Q: The target is a STAS domain-containing protein from Geodermatophilaceae: MTTSISTAHGAPLGGIDLVDGEDGPVLRLRGEIDTAAVAAWDAAGTSLDRAPVAVDVSGTTFLDCRGLRLLVRATEATRRTGRLPELRRPSRSVRRLVDLTGAAPLFATVA

The starting binder is a nanobody, numbered sequentially: QVQLVESGGGSVQAGGSLRLSCAASGSVSSIRVMAWFRQAPGKGREGVAVIDSNGNTYDAVKGRFTISQDNAKNTLYLQMNSLKPEDTAMYYCAADSDSLDRRIIFLSFMYEYWGQGTQVTVSS

A model of the two together, with the target as the first chain:
Amino acid sequence: MTTSISTAHGAPLGGIDLVDGEDGPVLRLRGEIDTAAVAAWDAAGTSLDRAPVAVDVSGTTFLDCRGLRLLVRATEATRRTGRLPELRRPSRSVRRLVDLTGAAPLFATVA
Amino acid sequence: QVQLVESGGGSVQAGGSLRLSCAASGSVSSIRVMAWFRQAPGKGREGVAVIDSNGNTYDAVKGRFTISQDNAKNTLYLQMNSLKPEDTAMYYCAADSDSLDRRIIFLSFMYEYWGQGTQVTVSS
């Protein structure tokens, strides 16, 4: 059975969470990372005392400039140490966004 | 909310000077960085100069343009000297409420607030 339900009223269709990885925290994105998902992340107030060493976008179906700004801000402390945070498994559309915005040098892209 | 309004654009002969102004209003105390960007026909939006909340300035156009702001403090300026035809563009004022690292201060997508732009045309 399929039921069509409107989600136009701000419910996030994706999510952002911080998970532990082998060499440090990983920011994991899943689904549609639109304005609503970014707002939900901001409202949650997640501590980034340990800056992510990587961003995993393998589960991401949509990312725009607001979401990309979040990724850049979240990983800035890692870049300040001289380490380039990884951008893991970007789709073609995410790679295009990163290239078009000029953000590509801010990450080490890993397939 | 921050509103930005540019003025001071116009037409000038090569070698001339212009001074652009950007009036900021609204929640101006939240601003941590301000910048000038420009966009020539057929090109992307390019960073020109940035001033941070500590007053440090960063210049992408070597030696000819100077960014400054008034300490009474809702106005950003761009002094443009020795203008060349390749400086012809729409010039935009931009601002953001977060401090921006030097690696990202010239990336337009990092700025939340934008003016409508003011046209600068330099004829040879």

A: All structures and binding effects here are model predictions, not experimental findings.

Q: In the model, does changing the binder's CDR3 residues Leu100 to Tyr and Ile104 to Thr tighten or loosen the complex?

A: Neither; the modelled complex is about as tight. Tyr100 adds a hydrogen bond to target Arg73, while the smaller Thr104 keeps target Leu106 but loses Val72. These may offset each other. The starting design remains the reference.

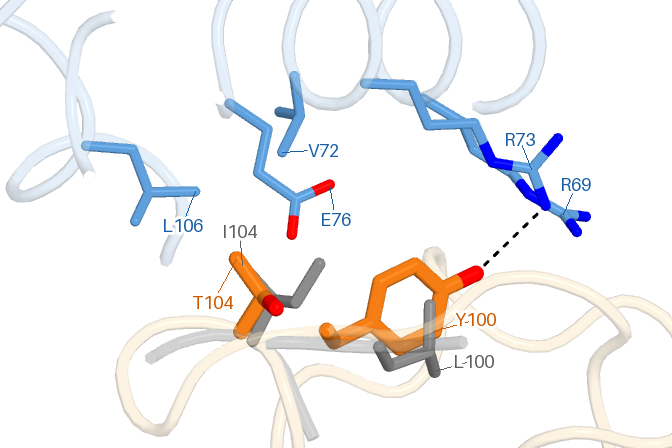
Leu100 to Tyr and Ile104 to Thr near target Val72, Arg73 and Leu106, with old side chains gray, new ones orange and target residues blue. Only one of the repeated predictions is pictured each time, with dashes for its possible hydrogen bonds; the discussion ignores those that don't recur across predictions.

Q: Is predicted binding gained or reduced with Asp101 to Glu and Leu107 to Asp?

A: Greatly reduced, and the mutant cannot be placed reliably. Glu101 preserves a negative charge that lay near target Glu76, and Asp107 puts charge where leucine rested against target Gly102, which may be costly.

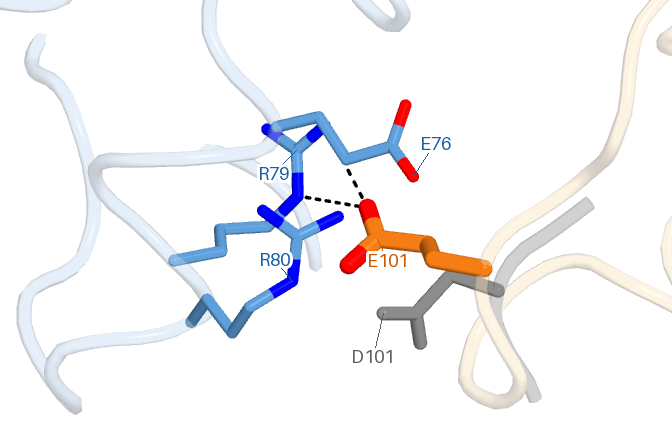
Asp101 to Glu near target Glu76, Arg79 and Arg80.

Q: What is the expected effect of Ser99 to Ile and Leu100 to Ile?

A: Essentially none is expected. Position 99 makes no lasting contact either way, and Ile100 only grazes target Glu76 and Arg80, probably too lightly to matter. The reference stays.

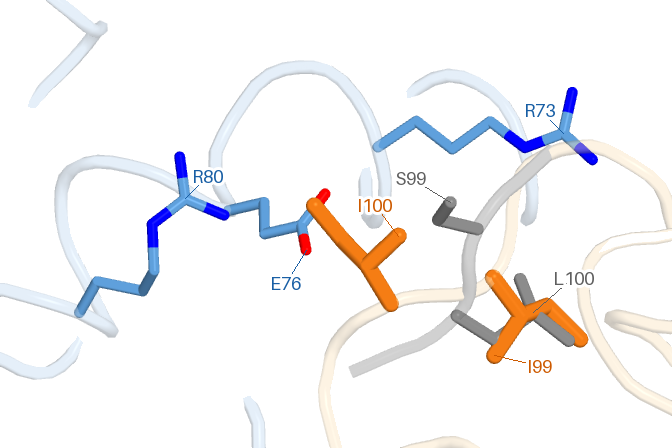
Ser99 to Ile and Leu100 to Ile near target Arg73, Glu76 and Arg80.

Q: Does Arg103 to Leu with Leu107 to Glu enhance predicted binding?

A: No, it reduces it sharply, leaving the pose uncertain. Arg103 lay against target Arg79 and Leu106, despite sharing the former's charge. Again an acid replaces Leu107, suggesting that charge is unwelcome beside target Gly102.

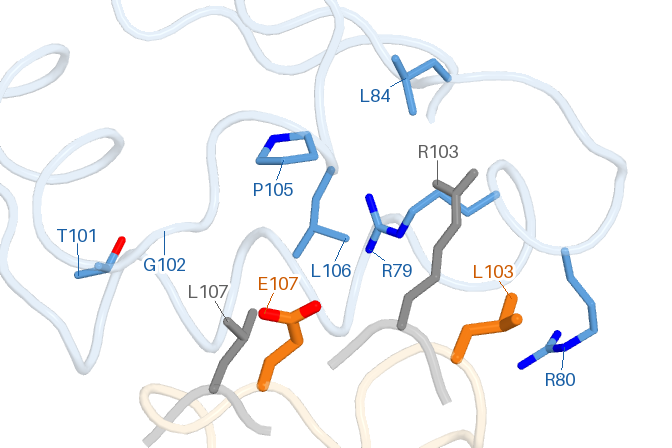
Arg103 to Leu and Leu107 to Glu near target Arg79, Gly102 and Leu106.

Q: Do Arg103 to Thr and Phe109 to Tyr leave predicted affinity intact?

A: No, it drops. Phe109 nestles among the target's helical residues Cys65, Leu68, Arg69, Val72, Thr101 and Ala103. Tyr109 loses Val72 and Ala103, perhaps because its hydroxyl suits this largely nonpolar patch poorly. Thr103 leaves target Arg79 and only brushes Leu106.

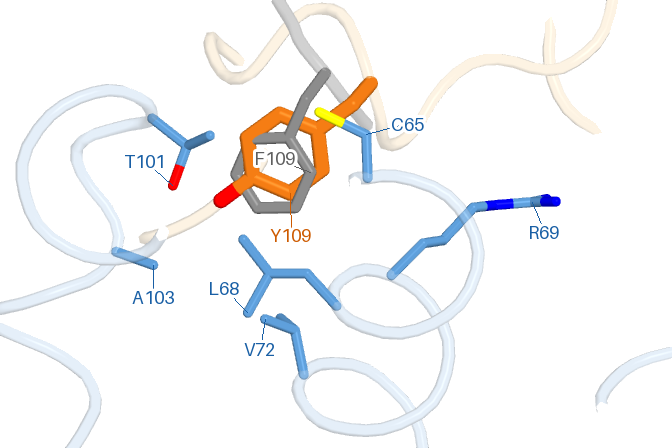
Phe109 to Tyr among target Cys65, Leu68, Val72 and Ala103.

Q: Do Ile104 to Val and Glu112 to Gln tighten or loosen the modelled complex?

A: They tighten the modelled complex, and this mutant becomes the reference. Val104 keeps target Leu106 but loses Val72, Gln112 gives up a faint contact with target Arg69, and the binder's Met110 backbone gains a hydrogen bond to Arg69. That bond may help, but neither substitution can be credited alone.

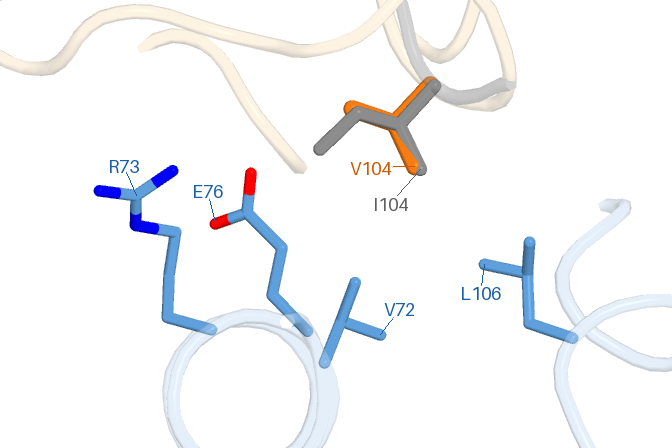
Ile104 to Val near target Val72 and Leu106.

Q: Is computed binding gained or reduced with Ser99 to Asp and Phe109 to Ile?

A: Reduced. Asp99 merely skims target Arg73, as serine does. Ile109 loses target Arg69, Val72 and Ala103, probably lacking the ring's reach, although the binder's Leu107 picks up target Leu106.

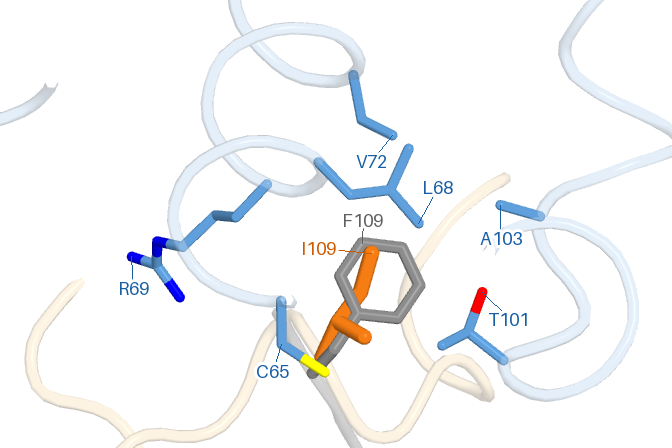
Phe109 to Ile near target Leu68, Arg69, Val72 and Ala103.

Q: What should be expected from Arg103 to Leu and Phe109 to Leu?

A: They are expected to diminish binding greatly. Leu103 retains target Arg79 but loses Leu106, and Leu109 loses target Cys65, Val72 and Ala103. Being hydrophobic is apparently not enough to replace the ring.

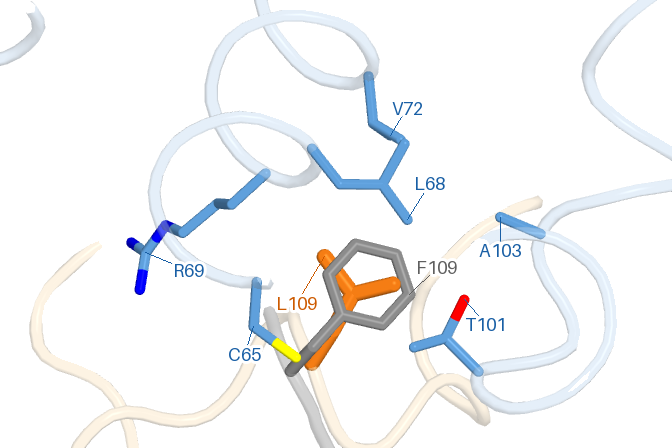
Phe109 to Leu near target Cys65, Val72 and Ala103.

Q: Does Asp98 to Lys with Phe109 to Asn enhance modelled binding?

A: No, it falls steeply, and no dependable pose emerges. In the reference, Asp98 forms salt bridges with target Arg69 and Arg73, which lysine would likely repel. Asn109 also swaps the ring for a small polar group.

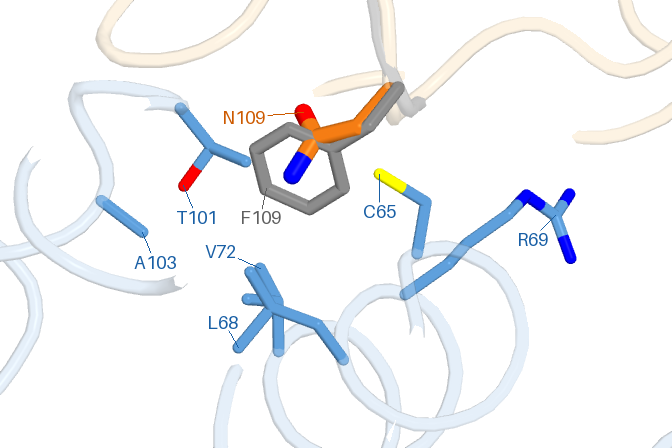
Phe109 to Asn, laid onto the reference's pose, near target Leu68, Arg69 and Val72.

Q: Is predicted affinity intact after Ser99 to Phe and Phe109 to Tyr?

A: No, it drops a long way. Phe99, for all its bulk, still only grazes target Arg73. Tyr109 again misses target Val72 and Ala103, and the binder's Asp98 loses its salt bridge to target Arg69.

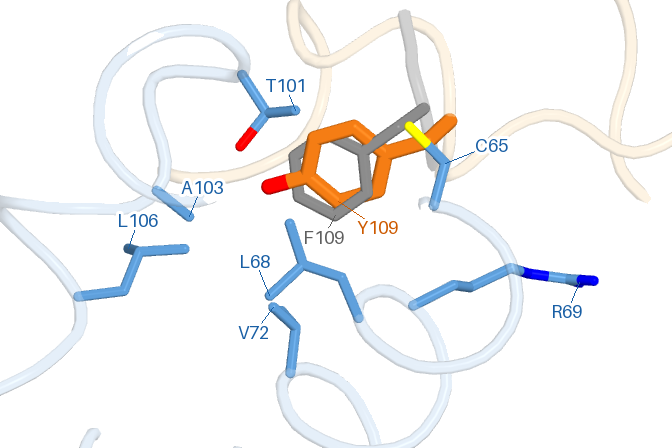
Phe109 to Tyr near target Arg69, Val72 and Ala103.

Q: Do Arg103 to Asn and Phe109 to Asn tighten or loosen the computed complex?

A: They loosen it greatly in the model, which cannot settle on a pose. Short amides are probably poor substitutes for side chains that covered target Leu106 and the patch around Leu68.

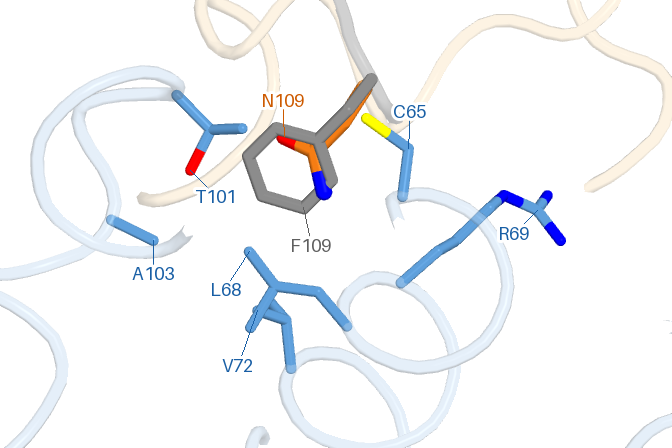
Phe109 to Asn near target Cys65, Leu68 and Val72.

Q: Is predicted binding gained or reduced with Asp101 to Ile and Leu107 to Gln?

A: Much reduced. Ile101 removes the like-charge pairing with target Glu76 and lies against it and Arg73, while Gln107 scarcely reaches target Thr101 and Gly102. Losing leucine's nonpolar contact may outweigh any relief.

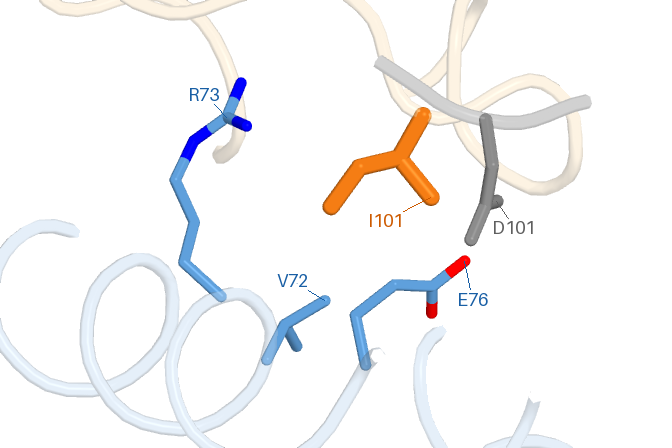
Asp101 to Ile near target Arg73 and Glu76.

Q: What is the expected effect of Asp96 to Asn and Met110 to Leu?

A: They are expected to diminish binding severely. Neutral Asn96 loses aspartate's salt bridge to target Arg69. Met110 lay across target Arg69, Val72 and Arg73; branched Leu110 keeps only Val72 and loses the backbone hydrogen bond. The binder's Asp98 also lets go of target Arg69, and Phe109 of target Val72, so the disruption seems to spread.

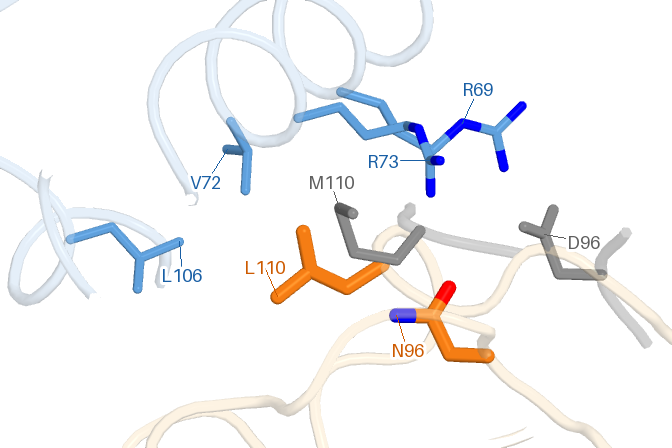
Asp96 to Asn and Met110 to Leu near target Arg69, Val72 and Arg73.

Q: Does Asp96 to Tyr with Val104 to Ser enhance predicted binding?

A: No, it reduces it. Tyr96 rests on target Arg69 and Arg73, but neither it nor binder Asp98 forms a salt bridge with Arg69. Ser104 only brushes target Val72 and Leu106. New bonds from the binder's Asp101 to target Glu76 and Arg79, and from its Phe109 backbone to target Arg69, apparently fail to compensate.

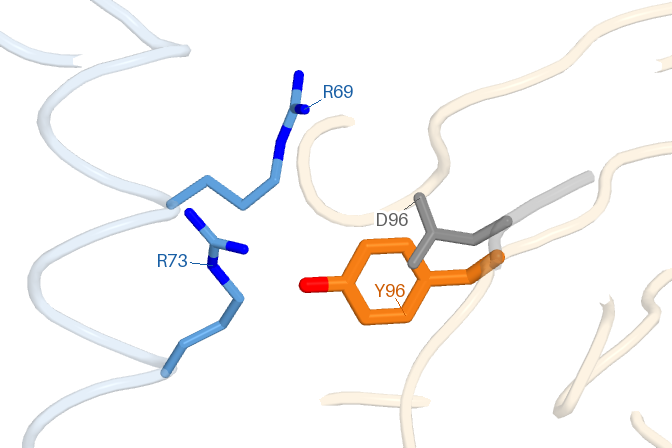
Asp96 to Tyr near target Arg69 and Arg73.

Q: Do Leu107 to Ile and Phe109 to Ala leave computed affinity intact?

A: No, it drops. Ala109 loses target Arg69, Val72 and Ala103, while Ile107 extends its contact from target Gly102 to Thr101, Ala103 and Leu106. This and other gains, including a salt bridge from binder Asp101 to target Arg80, may cushion the loss of the ring.

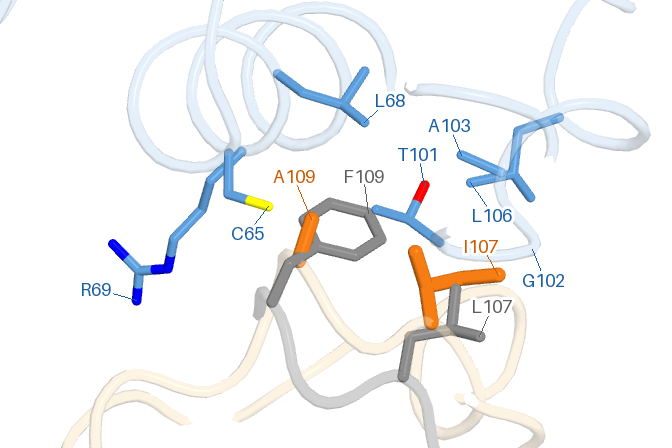
Leu107 to Ile and Phe109 to Ala near target Leu68, Gly102 and Leu106.

Q: Do Asp98 to Trp and Leu107 to Val tighten or loosen the modelled complex?

A: They loosen the modelled complex greatly. Trp98 still leans on target Arg73 but cannot form aspartate's salt bridges, and the shorter Val107 loses target Gly102. The binder's Phe109 also leaves target Val72, and its Met110 loses the hydrogen bond to target Arg69.

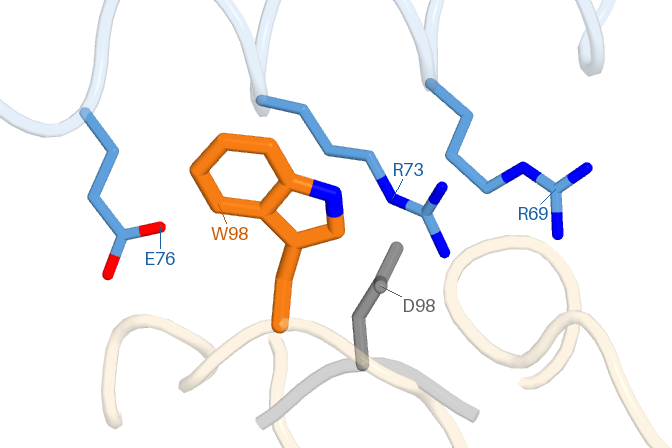
Asp98 to Trp near target Arg69 and Arg73.

Q: Is predicted binding gained or reduced with Ser97 to Leu and Arg103 to Glu?

A: Gained, making this mutant the reference. Position 97 has no lasting target contact before or after. Glu103 still lies against target Arg79 and Leu106, but now forms a salt bridge with Arg79, and binder Asp101 gains one with target Arg80. Turning repulsion into attraction is the likely explanation, though the substitution is not isolated.

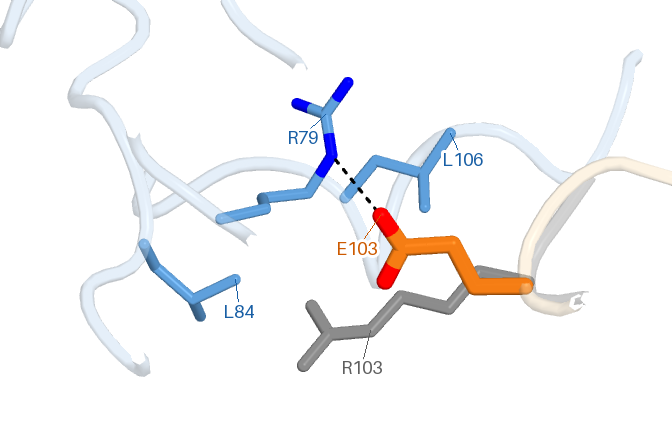
Arg103 to Glu near target Arg79 and Leu106.

Q: Which design is best overall?

A: The one carrying Ser97 to Leu, Arg103 to Glu, Ile104 to Val and Glu112 to Gln, predicted with a confident interface to bind far better than the start: QVQLVESGGGSVQAGGSLRLSCAASGSVSSIRVMAWFRQAPGKGREGVAVIDSNGNTYDAVKGRFTISQDNAKNTLYLQMNSLKPEDTAMYYCAADLDSLDREVIFLSFMYQYWGQGTQVTVSS

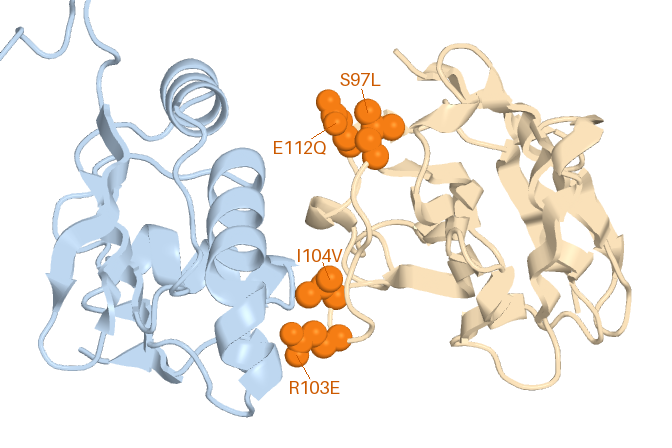
The final complex, with the target pale blue, the binder pale orange and side chains that differ from the start as orange spheres.

Q: What does this target want from a binder?

A: The predictions favor a CDR3 that pairs acids with the target's arginines: Asp96 and Asp98 with Arg69, Asp98 with Arg73, Glu103 with Arg79, and Asp101 with Arg80. They also favor nonpolar binder residues: Phe109 in the patch around target Leu68 and Val72, flexible Met110 across target Arg69, Val72 and Arg73, Val104 on target Leu106, and Leu107 on target Gly102.

Substitutions come in pairs, so individual effects are inferred. Still, the predictions argue against replacing Phe109, even with tyrosine, removing the acids at 96 or 98, or putting polar or charged side chains at 107.